# Fitting a minibinder to a cupin domain from Synergistales

This site mixes greasy side chains with acids and bases across a patch of strands and loops. A binder has to cover the nonpolar surface without stranding polar groups that give up their water as the proteins meet. The target is a cupin domain-containing protein from Synergistales, possibly just one domain of it, and the binder is a 91-residue miniprotein.

Target sequence: MTILKQSSEGVTRENMKGGSGKATFYYVPIPDDDGAITMASRIELEPSASIGFHEHSDDEEVYAIVSGKGVFTDGTTETEVNPGDILLTRKGMSHSLKNTGNSKLVFFAVIAKK

Starting binder: QSANLWDYLTPEDRREFRRLMRRLRELEERLKEAGGSSPELKRELVEVKRRLRRLMNRAIRNMQRSGSSSKPKPSSSGADEMAYFIQNYVI

Structure prediction before any mutation:
Amino acid sequence: MTILKQSSEGVTRENMKGGSGKATFYYVPIPDDDGAITMASRIELEPSASIGFHEHSDDEEVYAIVSGKGVFTDGTTETEVNPGDILLTRKGMSHSLKNTGNSKLVFFAVIAKK
Amino acid sequence: QSANLWDYLTPEDRREFRRLMRRLRELEERLKEAGGSSPELKRELVEVKRRLRRLMNRAIRNMQRSGSSSKPKPSSSGADEMAYFIQNYVI
Repeated sequence: MTILKQSSEGVTRENMKGGSGKATFYYVPIPDDDGAITMASRIELEPSASIGFHEHSDDEEVYAIVSGKGVFTDGTTETEVNPGDILLTRKGMSHSLKNTGNSKLVFFAVIAKK
Repeated sequence: QSANLWDYLTPEDRREFRRLMRRLRELEERLKEAGGSSPELKRELVEVKRRLRRLMNRAIRNMQRSGSSSKPKPSSSGADEMAYFIQNYVI
């Protein structure tokens, strides 16, 4: 049985992956084992902030949107995203996410090695 | 309030983190020189990133054990290696 608790303090970074504004990460410590899941975090993007466009060369990532609204791109198409949406980026693909609303865009990110 | 994960590493872990970051940068340069197509360099890069993530997760666990009311005092300013790793390799 493993329950992974989110940290009570956030780690705030600006201009993540060449994006804009502030992102705060509430990390979940991943067990030191051979499991595929290597990162998990609740992330809050301030209004107008973004995770810049970047490639996942050796893993896959899911963004699960919890609240707020934004725009997600894979480099060819920009798509509006809303609570409940799952944003999947396969190995070798690129993505970005921008908060287009007036409140925090809250999502979970999970990375699995491939 | 922004935590700094670097503060939650031991001095030994900080030394290892710095060593791995130097290796990471070296491997990235060598891979660029090889046109991005060396399986051996890619494997080493993945392993170095895995070790860096392990140290990051240790810092996260240490932060959770400390709680917000027992936050350790910063032991050095400009602890940018963890921030750089997060910025460029984690999400």

All structures and outcomes here are computed, so every verdict on binding is a prediction from a modelled interface, not a measurement. Each trial makes one or two substitutions in the template, the best design so far.

## The second helix and the flanking loops

What happens when the binder's isoleucine 60 goes to asparagine and asparagine 88 to serine? The pair scores below the template. Ile60, in the second helix, had rested on the target's Tyr27 and Pro29, while the backbone of Asn88, in the third, hydrogen-bonded to target Lys17. The variant cannot be placed reliably. A polar amide may suit that nonpolar patch poorly, but either substitution could be responsible.

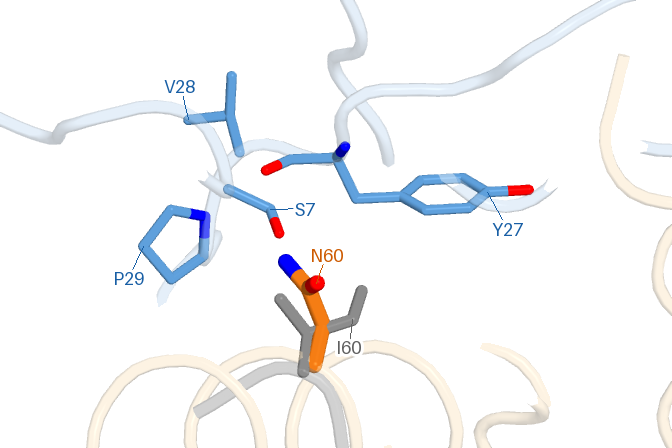
Isoleucine 60 to asparagine, with the old side chain in gray, the new one in orange, and target residues including Tyr27 and Pro29 in blue. Here and below, any dashes link polar atoms that lie close in one sampled model; a bond that most other predictions lack is treated as absent in the text.

How does the binder fare with alanine 3 to leucine and asparagine 57 to proline? It scores far below the template. Ala3, in the N-terminal loop, had touched target Glu9 and paired its backbone with Gly10. Asn57 had lain against target Ile30 and hydrogen-bonded to its backbone. No dependable pose emerges. Proline lacks a backbone NH and could distort the second helix, though its effect is not separated from the leucine's.

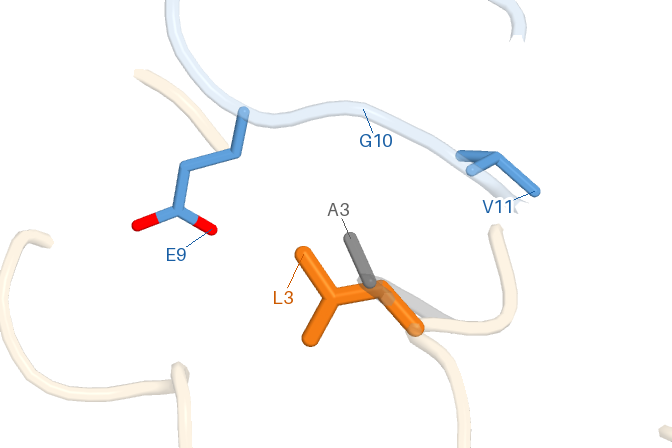
Alanine 3 to leucine, beside target Glu9, Gly10 and Val11.

What about alanine 3 to histidine together with arginine 54 to tyrosine? This design lands below the template, and its pose is uncertain. The binder's Arg54, in the second helix, had formed a salt bridge with target Asp32, which neutral tyrosine cannot reproduce. Histidine also adds a ring beside target Glu9 and Gly10. Either change might account for the drop.

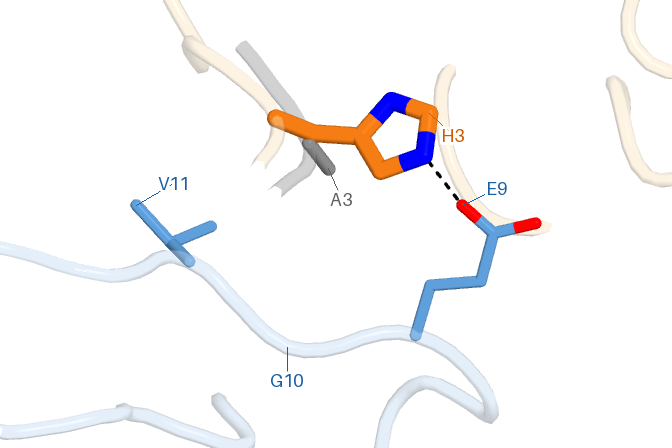
Alanine 3 to histidine, near target Glu9, Gly10 and Val11.

Where do alanine 3 to valine and lysine 71 to arginine leave the design? It scores about level with the template. Val3 keeps alanine's contacts with target Glu9 and Gly10, so a small branched side chain evidently fits. At loop position 71, arginine forms a salt bridge with the same Glu9, which lysine only grazed. An exposed ion pair competes with water and may add little. The starting design remains the template.

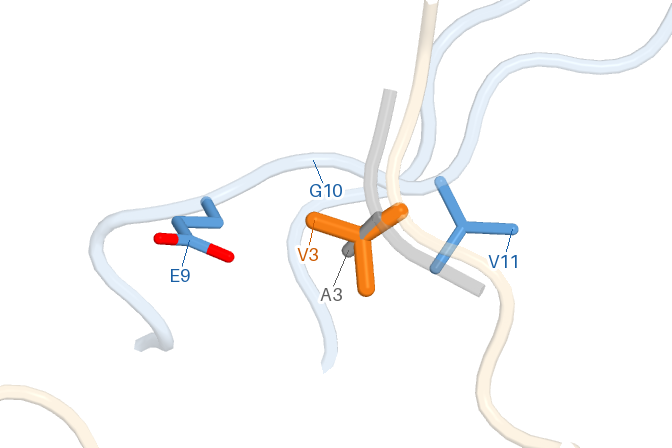
Alanine 3 to valine, alongside target Glu9, Gly10 and Val11.

What follows from methionine 56 to threonine and glutamine 64 to glutamate, both in the second helix? The score hardly moves, and neither is kept. Thr56 gives up methionine's packing on target Tyr27. Glu64 still touches target Pro29 but loses Ser7 and the hydrogen bond to the Lys5 backbone, consistent with a carboxylate having no hydrogen to donate. The binder's Asn57 shifts from target Ile30 to the Thr38 backbone, which may offset some of the loss.

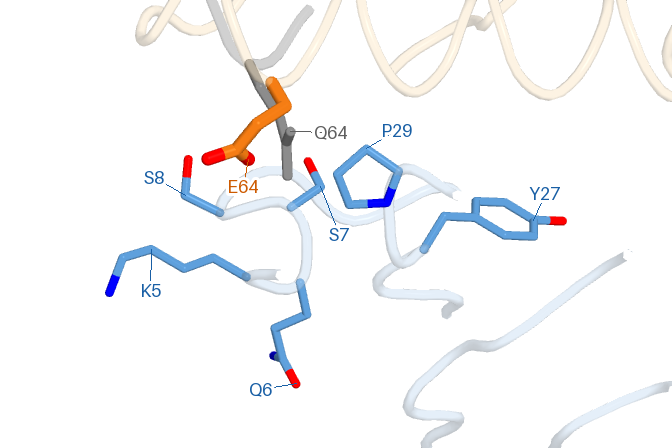
Glutamine 64 to glutamate, with target Lys5, Ser7 and Pro29 among the residues shown.

How do isoleucine 60 to tryptophan and arginine 61 to leucine compare? Together they roughly match the template, which stays. The large Trp60 ring retains target Tyr27 and Pro29 and also reaches Ser7, Val11 and Tyr26. Leu61, however, only brushes target Pro29 and cannot make arginine's hydrogen bond to the Ile30 backbone. The binder's Ala3 also loses its backbone pairing. Gains and losses may cancel.

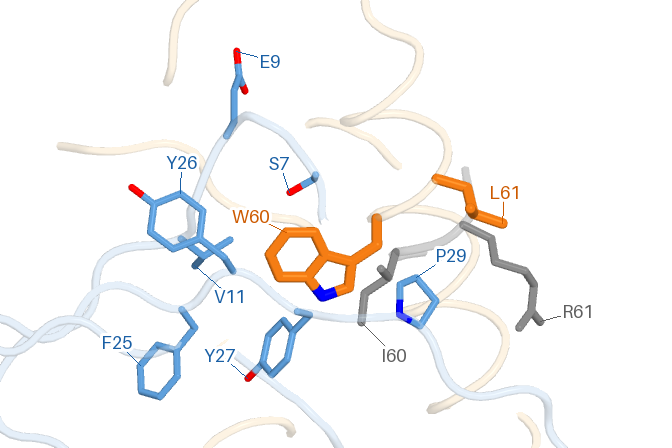
Isoleucine 60 to tryptophan and arginine 61 to leucine, facing target Ser7, Val11, Tyr27 and Pro29.

What is the effect of asparagine 57 to histidine with methionine 63 to alanine? The design scores below the template and has no trustworthy pose. In the second helix, Met63 had only skimmed target Ser7 and Glu9, whereas Asn57 had bonded to the Ile30 backbone. A bulkier ring might miss that bond, although removing the methionine could matter too.

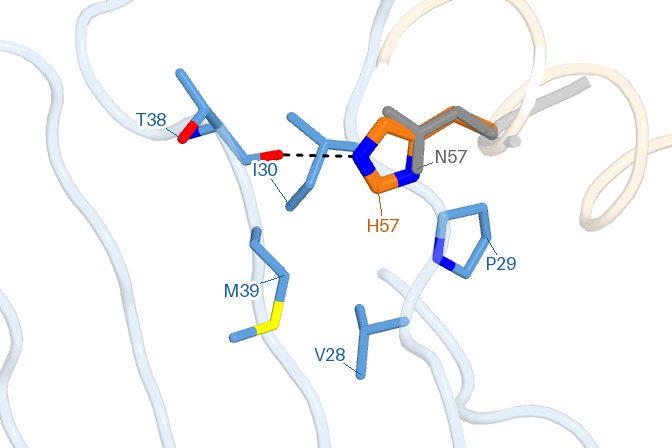
Asparagine 57 to histidine, near target Pro29, Ile30 and Thr38.

## The middle of the second helix and the third helix

What does arginine 50 to tyrosine do on its own? It scores far above the template. Arg50 had held a positive charge close to the target's Lys113. Tyr50 instead packs against Lys113 and Thr38 and hydrogen-bonds to both the side chain and backbone of target Asp58. Nearby, binder Lys49 gains a salt bridge to target Asp59, and binder Arg53 and Asn57 bond to Thr38. The gain probably combines relief of repulsion with a ring that both packs and donates a hydrogen bond. This becomes the template.

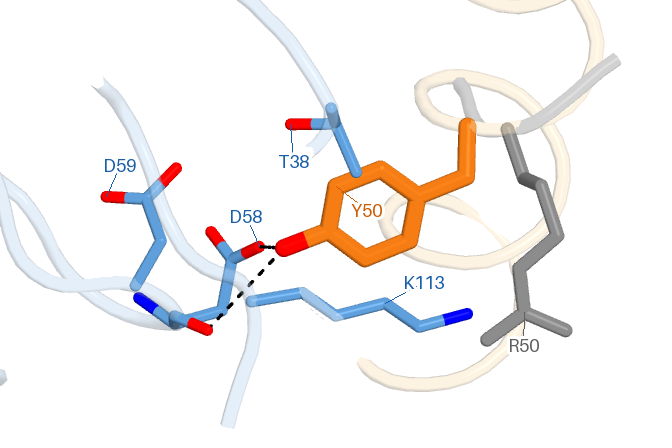
Arginine 50 to tyrosine, among target Thr38, Asp58, Asp59 and Lys113.

And methionine 56 to asparagine? The result falls below the template. Asn56 makes no lasting contact where methionine lay on target Tyr27, and the binder's Asn57 and Gln87 lose hydrogen bonds to target Ile30 and Arg13. Threonine also lost the Tyr27 contact, in a pair that held level, so that loss may not be the whole explanation. Asparagine's weak preference for helices could contribute.

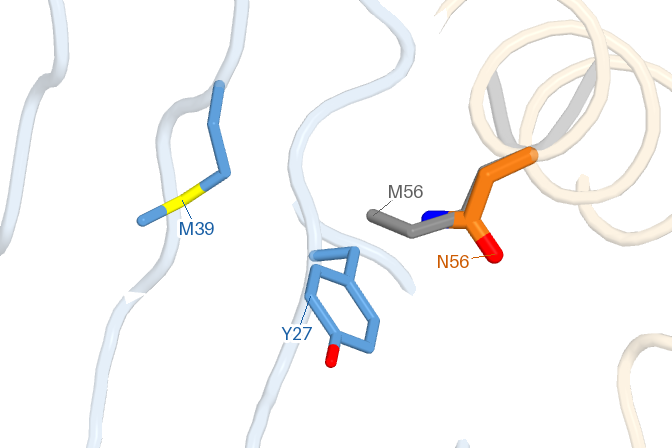
Methionine 56 to asparagine, opposite target Tyr27 and Met39.

How does isoleucine 60 to valine perform alongside glutamine 87 to glutamate? The pair scores above the template, and both are carried forward. Val60 preserves the packing on target Tyr27 and Pro29. In the third helix, Gln87 had hydrogen-bonded to target Arg13 and the backbones of Glu14 and Asn15. Glu87 gives up those bonds, keeps Met16, packs on Arg13 and pairs its backbone with Lys17. Negative charge plausibly suits these basic neighbours, but no salt bridge appears and neither substitution is tested alone.

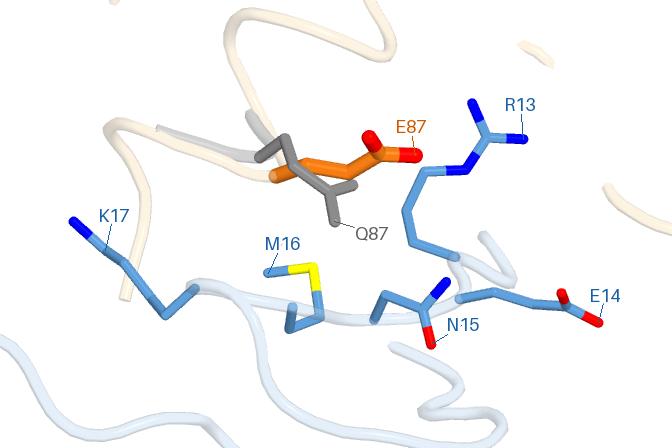
Glutamine 87 to glutamate, beside the target stretch from Arg13 to Lys17.

What comes of tyrosine 50 to arginine plus tyrosine 89 to phenylalanine? The score slips below the template's. Arg50 again sits by the like-charged target Lys113, and the tyrosine's contacts with Thr38 and Asp58 disappear, as does the bridge from binder Lys49 to target Asp59. Either ring at position 89, in the third helix, only grazes target Lys17. Position 50 is the likelier cause, given its earlier test alone.

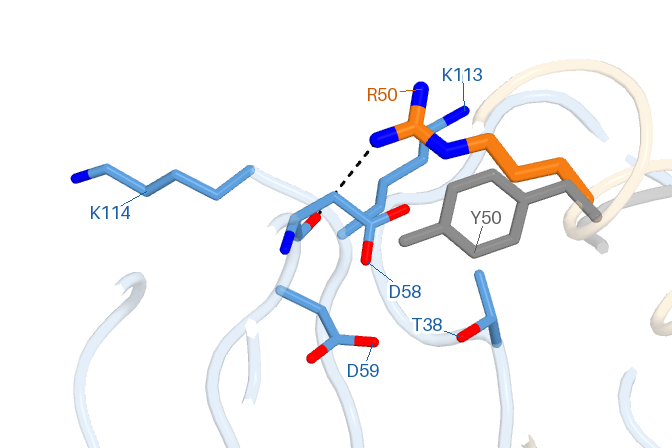
Tyrosine 50 to arginine, near target Thr38, Asp58 and Lys113.

Suppose tyrosine 50 goes to alanine and arginine 54 to methionine: what then? The design ends up far below the template. Ala50 is too short to hold any of tyrosine's contacts. Met54 touches target Asp32 but loses the salt bridge and a hydrogen bond to the Asp33 backbone. Binder Lys49 and Arg53 also let go of target Asp59 and Thr38. Merely avoiding positive charge at position 50 seems insufficient, though both substitutions may share the blame.

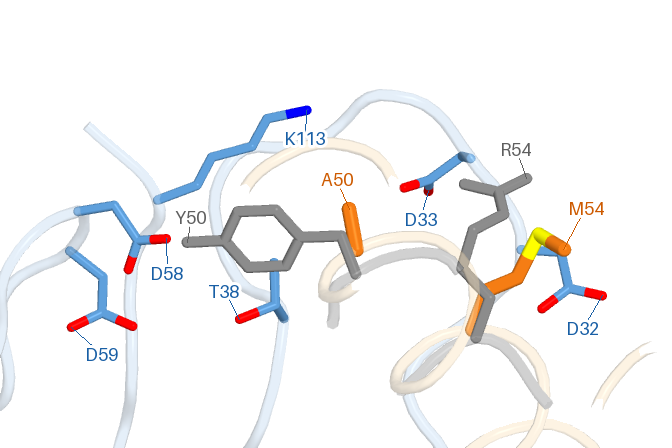
Tyrosine 50 to alanine and arginine 54 to methionine, with target Asp32, Thr38, Asp58 and Lys113.

## The chain ends and the approach to the C terminus

How does serine 2 to isoleucine turn out? It scores below the template. Both residues touch target Thr12 from the binder's N-terminal loop, but only serine hydrogen-bonds to its backbone. The small hydroxyl-bearing side chain appears to serve this strand better than extra nonpolar bulk.

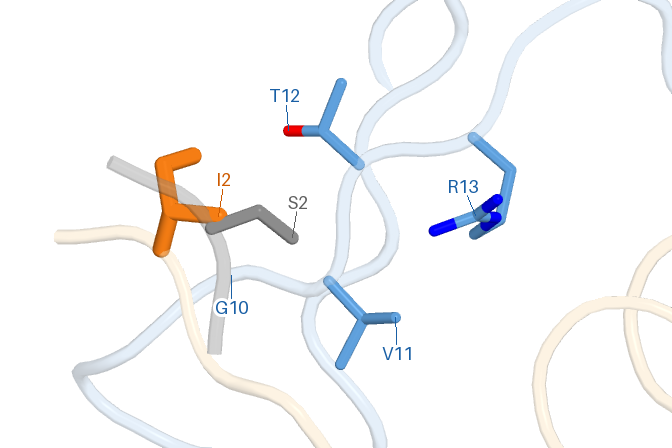
Serine 2 to isoleucine, next to target Val11, Thr12 and Arg13.

What changes with alanine 83 to valine in the third helix? The score drops far below the template's. Both side chains pack on target Arg13, while farther away binder Tyr50, Arg54 and Arg61 lose contacts with target Asp58, Asp33 and Asp32, respectively. The local contacts do not explain so large a fall. Branched valine might strain the helix or nudge the binder out of position.

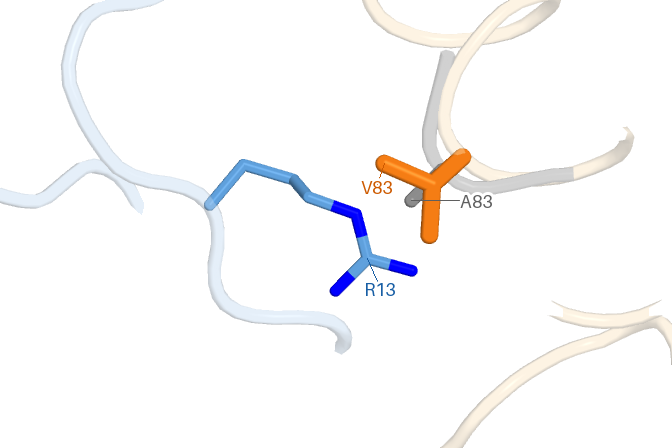
Alanine 83 to valine, against target Arg13.

Where does isoleucine 86 to glutamine, in the same helix, place the design? It scores above the template and replaces it. Ile86 had packed on target Arg13 and Met16. Gln86 leaves Met16, stays against Arg13 and hydrogen-bonds to both Arg13 and Tyr27. The binder's Val90 also settles onto Tyr27. An amide seems to suit this spot because it satisfies polar groups that isoleucine could only cover.

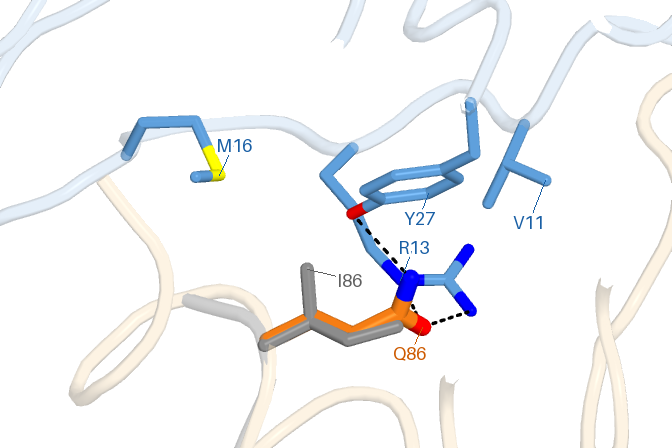
Isoleucine 86 to glutamine, among target Arg13, Met16 and Tyr27.

What about isoleucine 91 to tyrosine, at the C terminus? This variant scores far below the template. Ile91 had nestled in a largely nonpolar pocket formed by target Met16, Lys17, Phe25, Ile43, Ile51, Tyr63 and Phe107. Tyr91 keeps Phe25 and Ile43 but moves toward Tyr27, Met39 and Ala109, adding hydrogen bonds to Ser41 and, through its backbone, His56. Binder Tyr50 loses a hydrogen bond to target Asp58. The ring probably cannot sit where isoleucine does, and the new bonds fail to compensate.

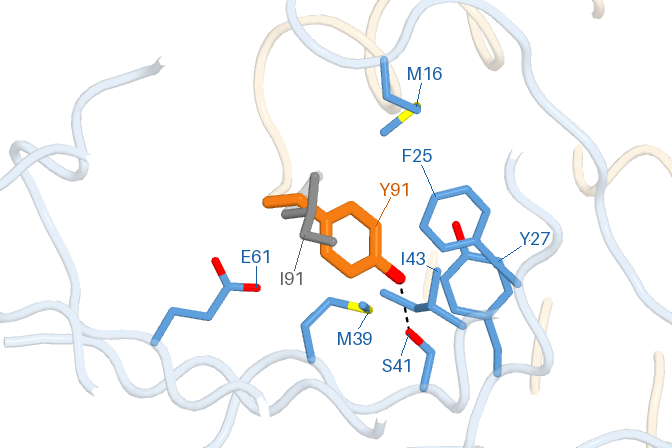
Isoleucine 91 to tyrosine, surrounded by target residues including Phe25, Tyr27, Met39, Ser41 and Ile43.

How does the design respond to serine 68 to proline? It scores about even with the template, which is retained. In the loop after the second helix, Pro68 packs on target Glu9, which serine hardly reached. This peripheral contact appears to add little.

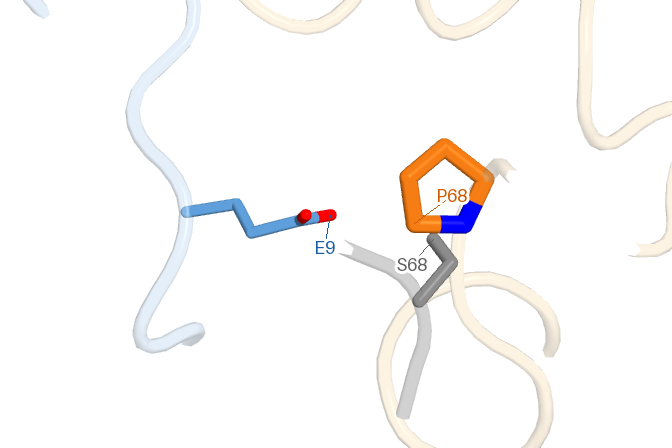
Serine 68 to proline near target Glu9, with the old binder laid onto the new pose.

## The whole interface

The best design carries arginine 50 to tyrosine, isoleucine 60 to valine, isoleucine 86 to glutamine and glutamine 87 to glutamate. It scores far above the start, with a confidently predicted interface.

Its sequence: QSANLWDYLTPEDRREFRRLMRRLRELEERLKEAGGSSPELKRELVEVKYRLRRLMNRAVRNMQRSGSSSKPKPSSSGADEMAYFQENYVI

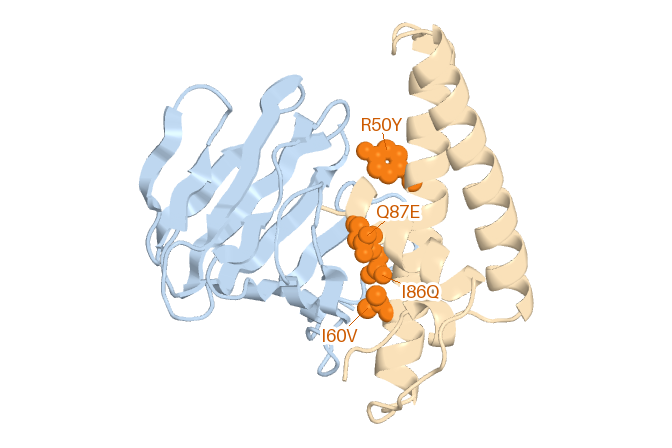
The final complex, with the target pale blue, the binder pale orange and the side chains that differ from the start as orange spheres.

The predictions favor tyrosine at binder position 50, packing between target Thr38 and Lys113 and bonding to Asp58. Around it, binder Lys49, Arg53, Arg54 and Arg58 meet target Asp32, Asp58 and Asp59 with positive charge. At the C terminus, isoleucine fills the target's pocket and glutamine 86 bonds to target Arg13 and Tyr27. Binder Met56 and a nonpolar residue at 60 cover Tyr27, while Ser2 bonds to the target's Thr12 backbone. Valine 60 and glutamate 87 are supported only as a pair.

The predictions disfavor positive charge beside target Lys113, tyrosine at binder position 91, valine in place of Ala83, asparagine at 56 and isoleucine at 2. Replacing binder Asn57 or Arg54 also looks risky, though both were changed only alongside other substitutions.